# Reading a nanobody interface on an aldolase

The binder in this study covered a largely helical surface of an aldolase from Alphaproteobacteria. Two stretches of the target formed most of that surface, one rich in basic side chains and the other mixing charged and hydrophobic ones. The binder was a nanobody (VHH) of 115 residues.

Target sequence: MSFDDRKKASEKKFEMDQQSMFKIEARASKLIGAWAAEKMGLEGDAIAEYAKEVVVANLDEPGYDDVKRKLMGDFSEYEVSVSEHEIDHMIIKFVEMATEQVLQDTKG

Starting nanobody: QVQLVESGGGLVQAGGSLRLSCAASGFIFDADVLAWYRQAPGKEREWVAAIILKTGKTKYADSVKGRFTISRDNAKNTVYLQMNSLKPEDTAVYYCYVFSDDPYWGQGTQVTVSA

The two are predicted to dock like this:
Amino acid sequence: MSFDDRKKASEKKFEMDQQSMFKIEARASKLIGAWAAEKMGLEGDAIAEYAKEVVVANLDEPGYDDVKRKLMGDFSEYEVSVSEHEIDHMIIKFVEMATEQVLQDTKG
Amino acid sequence: QVQLVESGGGLVQAGGSLRLSCAASGFIFDADVLAWYRQAPGKEREWVAAIILKTGKTKYADSVKGRFTISRDNAKNTVYLQMNSLKPEDTAVYYCYVFSDDPYWGQGTQVTVSA
């Protein structure tokens, strides 16, 4: 394997790791959003549209603090009885689910 | 099969403007979120702006707020990034990205802002 081939392999691995993180965060945000939309009683197309808003909320910074803040605000507005602890739990659950789904897709 | 083609990049002096386009071929433009990302040499790809294609709702990274505007033309299946008051720090390859079940990156368009 030439020096150039090793450089290309290292760059590809780095790019795949970054792409996986993007996909995990996007997938998790969609899953979280769909769950939250159903808790708020949204129906039909509104579920998918809310999930897209959660994806957008998560773009600015790594992690899920912006998503959590959005959910707490929206649940308060819709008078949804879901605790902060339950929101934390569900975020962890959906991140784990999204991670599994993305890694399966990446391996092919 | 969806393809994303970026265009409109080039060389511009600081303070100038460029308008980037992301044209989608193949499928339906109104279903998802489209975002612009950029990557400078030796740096990680960073998010710039996003739009929900169905509603037109937008969000921007703090570093570009007030200078960049993302917009859409659903009839042309195209999203634009209007970049004003460009700074050398904006030099990067700009990529569009669609958040879907089978996500796509474009090939990128180079933007170079000279001092």
């Amino acid at each position: 394997m030439s020096f150039d081939d090793r450089k290309k392999a290292s760059e590809k691995k780095f790019e795949m790791d970054q792409q996986s993180m993007f996909k995990i965060e996007a997938r998790a945000s969609k899953l979280i959003g769909a769950w939250a939309a159903e808790k708020m009683g949204l129906e039909g197309d509104a579920i998918a549209e809310y999930a897209k808003e959660v994806v957008v909320a998560n773009l600015d910074e790594p992690g899920y603090d912006d998503v959590k803040r959005k959910l707490m605000g929206d649940f308060s507005e819709y008078e949804v009885s879901v605790s902060e602890h339950e929101i934390d739990h569900m975020i962890i659950k959906f991140v784990e689910m999204a991670t599994e789904q993305v890694l399966q897709d990446t391996k092919g | 099969q969806v393809q994303l083609v970026e265009s409109g990049g080039g060389l511009v002096q600081a303070g100038g403007s460029l308008r980037l386009s992301c044209a989608a071929s193949g499928f339906i433009f109104d279903a998802d979120v489209l975002a612009w990302y950029r990557q400078a040499p030796g740096k990680e790809r960073e998010w710039v702006a996003a739009i929900i294609l169905k509603t037109g709702k937008t969000k921007y990274a703090d570093s570009v707020k007030g200078r960049f505007t993302i917009s859409r033309d659903n009839a042309k299946n195209t999203v634009y990034l209007q970049m004003n008051s460009l700074k050398p720090e904006d030099t990067a390859v700009y990529y569009c990205y669609v958040f879907s079940d089978d996500p796509y990156w474009g090939q990128g368009t180079q933007v170079t802002v000279s001092a």

Residues are numbered sequentially along each chain, without an antibody numbering scheme. All structures and binding effects described here were computed, and none was measured. Each variant was built on the best design so far, called the current lead, and compared with it.

## 1. Variant D32N, D101Q

The replacements D32N in CDR1 and D101Q in CDR3 left predicted binding about unchanged. Asp32 had formed a salt bridge with target Lys30, whereas neutral Asn32 only grazed target Lys52. Residue 101 stayed at the fringe of target Arg27 and Lys30. The salt bridge therefore seemed dispensable, and the starting design remained the current lead.

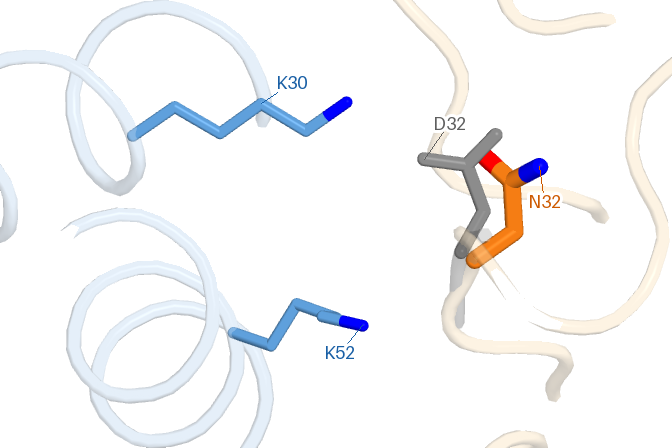
D32N beside target Lys30 and Lys52, with the old side chain in gray, the new one in orange and target residues in blue. Here and below, any dashes link polar atoms that lie close in one sampled model; the discussion ignores those that don't recur across predictions.

## 2. Variant A31E, P103V

With A31E in CDR1 and P103V in CDR3, the design came out far ahead in the prediction. Glu31 kept the backbone hydrogen bond to target Lys52 and added a salt bridge to it, despite lying near the like-charged target Glu49. Val103 rested against target Lys23, as proline had. Elsewhere, binder Tyr37 gained a hydrogen bond to the backbone of target Leu59, and binder Tyr97 settled against that leucine. Neither replacement could be credited alone, and both entered the current lead.

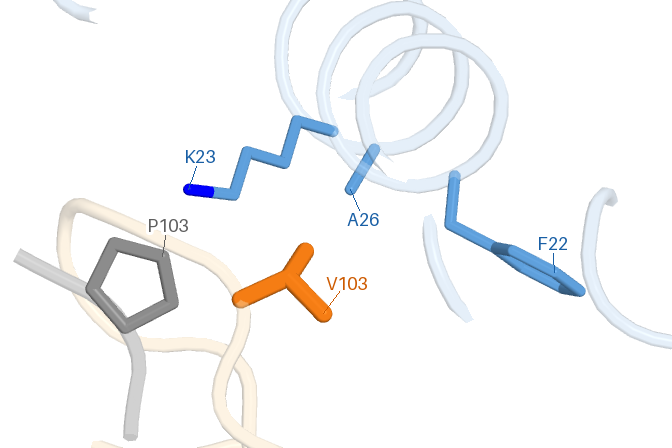
P103V with target Phe22, Lys23 and Ala26.

## 3. Variant T55S

T55S, in CDR2, was expected to give a stronger binder. Threonine had scarcely reached target Glu49, but serine formed a hydrogen bond with it. Losing the methyl group may have let the hydroxyl turn toward the carboxylate. Binder Phe99 also gained packing against target Arg27, and Ser55 was carried forward.

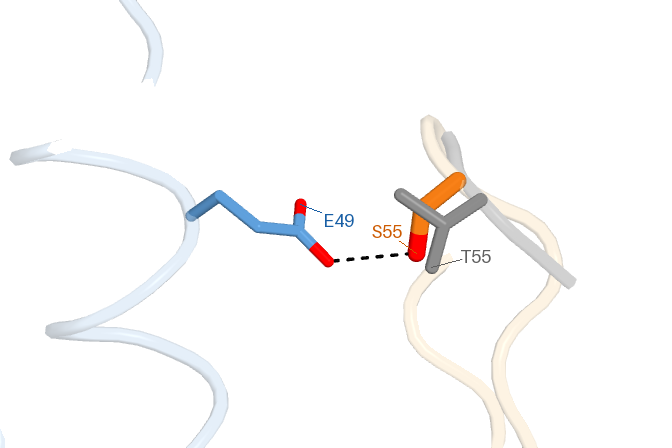
T55S with target Glu49.

## 4. Variant I52F, K57R

The CDR2 pair I52F and K57R fell far behind in the prediction. Like isoleucine, Phe52 lay against target Lys52, Glu53 and Val56, and Arg57 preserved the salt bridge to target Glu53. However, binder Ser55 lost its hydrogen bond and CDR3 contacts shifted. The bulkier ring may have disturbed the fit, although the arginine could also have contributed. Both were discarded.

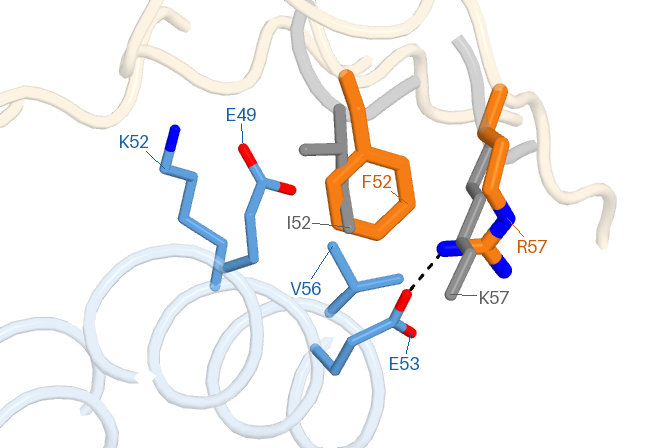
I52F and K57R with target Glu49, Lys52, Glu53 and Val56.

## 5. Variant D30S

D30S in CDR1 made no appreciable difference to predicted binding. Asp30 had only brushed target Lys52, and serine made no lasting contact. This peripheral carboxylate apparently contributed little, and the current lead stayed as it was.

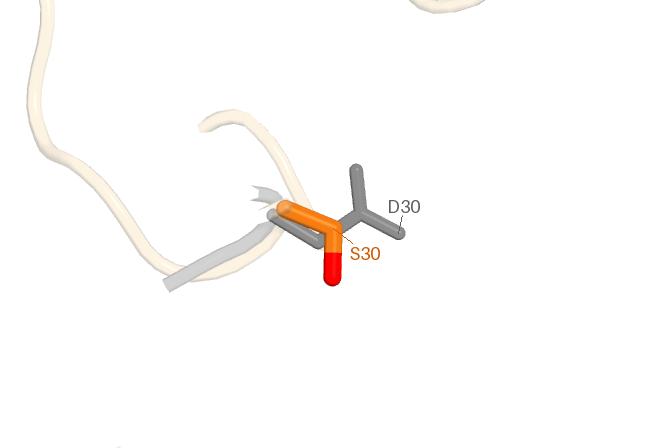
D30S, with no target residue close enough to be drawn.

## 6. Variant D101S

After D101S in CDR3, the design finished roughly level in the prediction. In the current lead, residue 101 hydrogen-bonded to target Arg27 through its backbone, and serine did the same. A main-chain contact can survive a change of side chain, which probably explained the tolerance. Asp101 was retained.

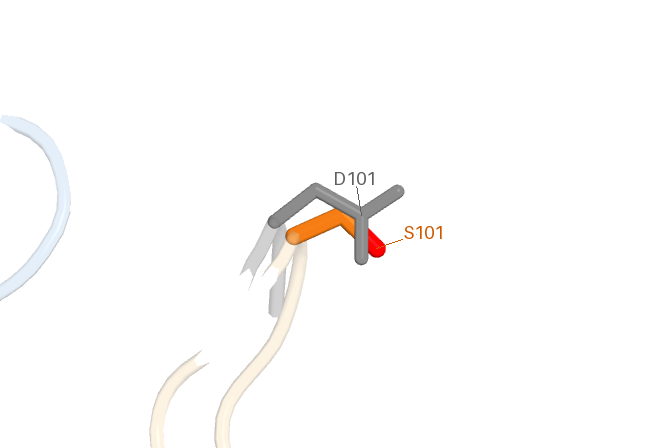
D101S, with no target residue near enough to appear.

## 7. Variant I52W, F99R

Combining I52W in CDR2 with F99R in CDR3 was expected to make a much weaker binder. Ile52 had packed against target Lys52, Glu53 and Val56, and Phe99 against target Ala26, Arg27, Lys30 and Val55. The variant could not be placed reliably on the target, so its contacts were unknown. Tryptophan may have been too large, or arginine repelled by the basic patch. Neither was kept.

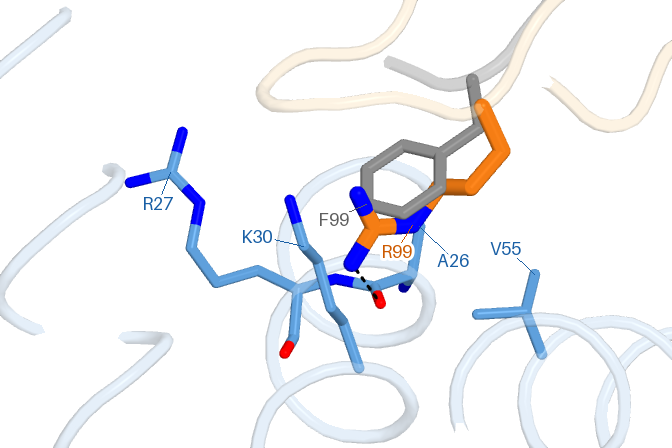
F99R with target Ala26, Arg27, Lys30 and Val55.

## 8. Variant Y97I

Y97I, at the base of CDR3, came out behind in the prediction. Tyrosine had leaned on target Leu59, whereas isoleucine met target Phe22. Binder Phe99 picked up the leucine but lost target Arg27 and Lys30. This suggested that the tyrosine ring helped position the loop, and it stayed in the current lead.

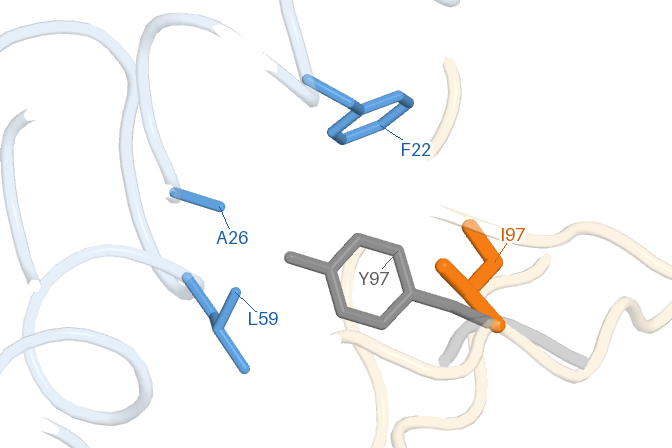
Y97I with target Phe22, Ala26 and Leu59.

## 9. Variant A50L

The CDR2 replacement A50L was expected to weaken binding greatly. Both alanine and leucine touched target Val56, but with leucine, binder Ile52 lost target Lys52 and Glu53, and binder Ser55 lost target Glu49. The larger side chain probably held the loop away from the helix. Ala50 was retained.

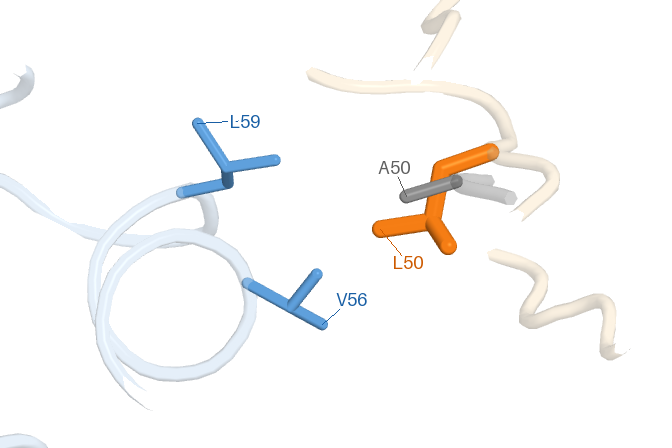
A50L with target Val56 and Leu59.

## 10. Variant F99L, V103Q

Together, F99L and V103Q in CDR3 put the design far behind in the prediction. Of the target residues that phenylalanine had covered, Leu99 kept only Ala26, while Gln103 still lay against target Lys23. Binder Tyr37 and Tyr97 also lost target Leu59. The shrunken contact at position 99 was the likelier cause, and the pair was dropped.

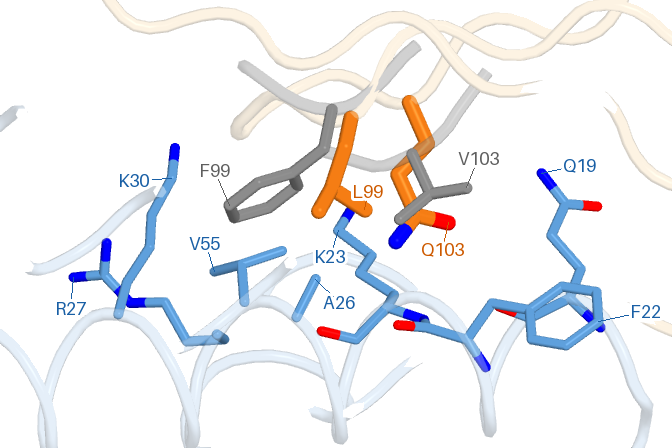
F99L and V103Q with target Gln19, Phe22, Lys23, Ala26, Arg27, Lys30 and Val55.

## 11. Variant I52E, D102E

A much weaker binder was predicted for I52E in CDR2 with D102E in CDR3. Glu52 gave up isoleucine's packing and only skimmed target Val56, plausibly because a carboxylate suited neither that valine nor the nearby target Glu53. Residue 102 traded its salt bridge with target Lys23 for one with target Arg27, while approaching the like-charged target Asp105. Either change could have hurt, and neither was adopted.

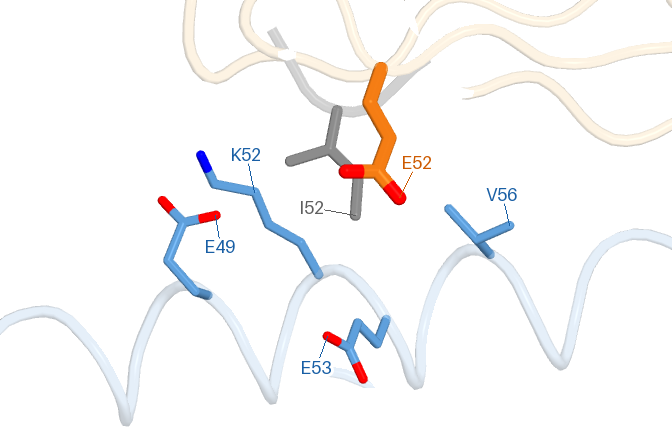
I52E with target Glu49, Lys52, Glu53 and Val56.

## 12. Variant E31I, V103D

E31I in CDR1 and V103D in CDR3 came out far behind in the prediction. Glu31 only grazed target Lys52 in the current lead, and isoleucine made no stable contact. Asp103 added a salt bridge to target Lys23, but binder Tyr37 and Tyr97 lost target Leu59, and binder Ser55 lost its hydrogen bond. A new charge pair evidently did not guarantee a better fit. The current lead was unchanged.

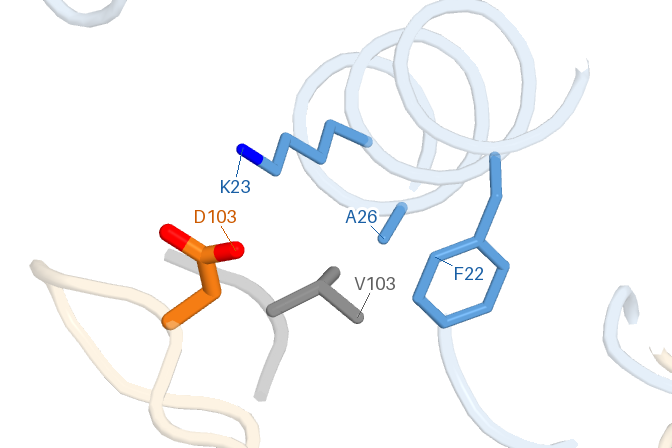
V103D with target Phe22, Lys23 and Ala26.

## 13. Variant I52T

On its own, I52T in CDR2 was expected to yield a far weaker binder. The smaller, more polar threonine made only glancing contact with target Lys52 and Val56, and none with target Glu53. The binder's tyrosines again left target Leu59. This isolated change suggested that isoleucine's hydrophobic bulk helped seat the whole interface, and Ile52 was kept.

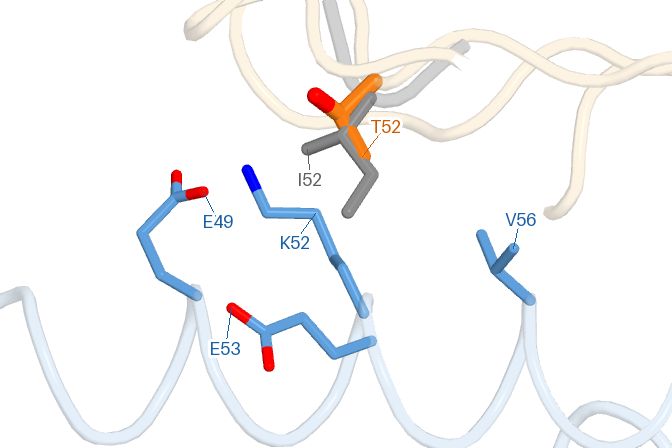
I52T with target Glu49, Lys52, Glu53 and Val56.

## 14. Variant A50W, S55R

The design carrying A50W and S55R in CDR2 trailed far behind in the prediction. Trp50 reached beyond target Val56 to Leu59 and hydrogen-bonded to target Asp60. Arg55 exchanged serine's hydrogen bond for a salt bridge with target Glu53. Yet binder Ile52, Lys54 and Lys59 each lost contacts. Crowding at position 50 would fit the leucine result, although it was not isolated here. Both replacements were discarded.

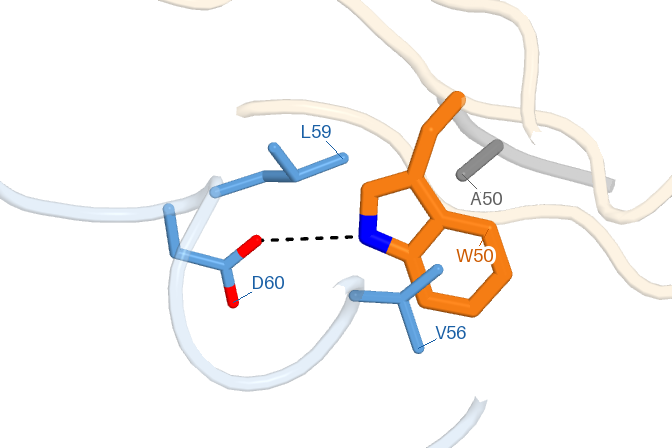
A50W with target Val56, Leu59 and Asp60.

## 15. Variant E31A, V103Q

E31A in CDR1 with V103Q in CDR3 was expected to bind about as well as the current lead, which was retained. Ala31 lost glutamate's marginal contact, while binder Asp32 formed salt bridges with target Lys30 and Lys52, perhaps compensating. Gln103 packed against target Lys23 as valine had. Its tolerance here pointed to F99L as the main liability in variant 10.

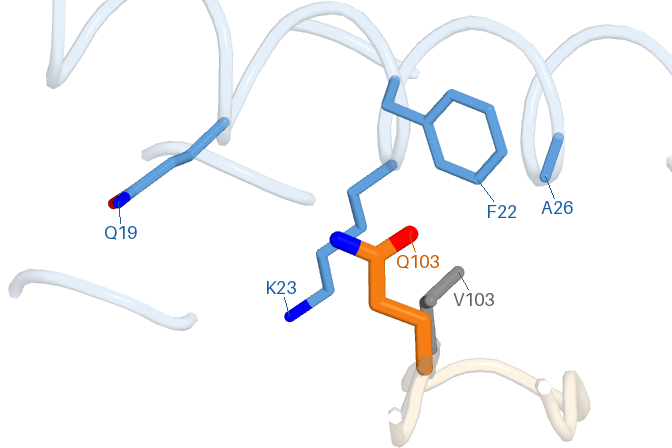
V103Q with target Gln19, Phe22, Lys23 and Ala26.

## 16. Variant D32L, K54R

D32L in CDR1 and K54R in CDR2 moved the design ahead in the prediction. Asp32 had brushed target Lys52, and leucine made no persistent contact. Lys54 had paired with target Asp45, whereas Arg54 packed against target Glu49 and formed a salt bridge with it, despite the nearby positive target Lys52. Binder Ser55 lost its hydrogen bond, but binder Asp30 and Ser100 gained backbone hydrogen bonds to target Lys52 and Lys30, respectively. The arginine offered a plausible explanation but was not tested alone. Both replacements were kept.

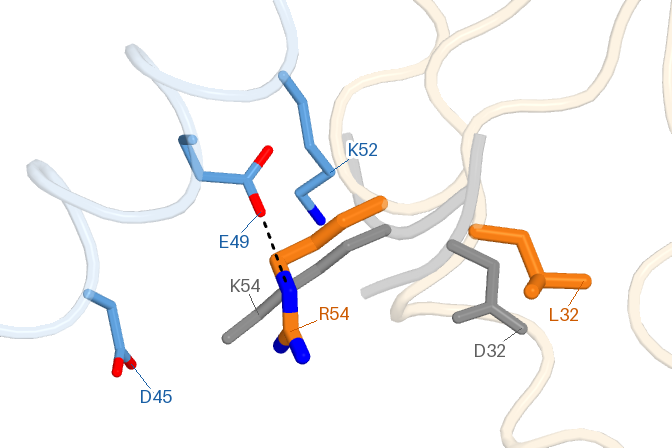
K54R and D32L with target Asp45, Glu49 and Lys52.

## What this target wants from a binder

The best design overall carried A31E, D32L, K54R, T55S and P103V. It came out far ahead of the start in the prediction, with a confidently modelled interface.

Final nanobody: QVQLVESGGGLVQAGGSLRLSCAASGFIFDELVLAWYRQAPGKEREWVAAIILRSGKTKYADSVKGRFTISRDNAKNTVYLQMNSLKPEDTAVYYCYVFSDDVYWGQGTQVTVSA

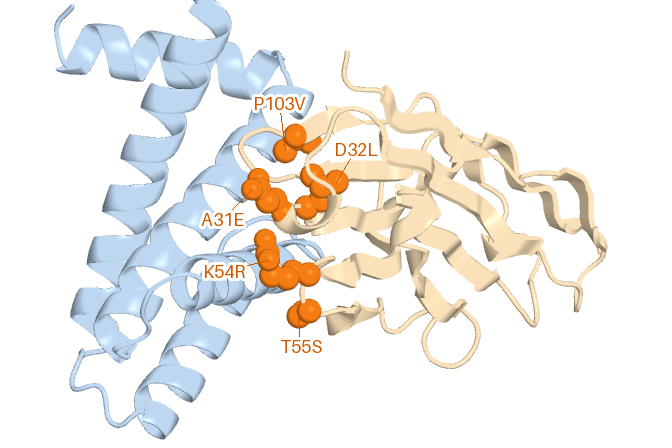
The final complex, with the target in pale blue, the binder in pale orange and the side chains that differ from the start as orange spheres.

The predictions favored a closely fitted hydrophobic center. On the binder, this meant a small Ala50 against target Val56, a medium-sized aliphatic Ile52 across target Lys52, Glu53 and Val56, and aromatic rings at 97 and 99, facing target Leu59 and the patch around target Ala26 and Val55. Framework residues Tyr37, Trp47 and Trp105, which were never varied, covered target Phe22, Leu59 and Asp60.

Around that center, the favored design placed complementary charges. Binder Arg54 and Lys57 met target Glu49 and Glu53, while binder Asp101 and Asp102 met target Lys30 and Lys23. Serine was preferred to threonine at binder position 55, and positions 30, 32 and 101 appeared permissive.

The predictions argued against enlarging binder residue 50, changing the size or polarity of Ile52, or removing the rings at 97 and 99. Additional salt bridges did not rescue the variants that lost central packing.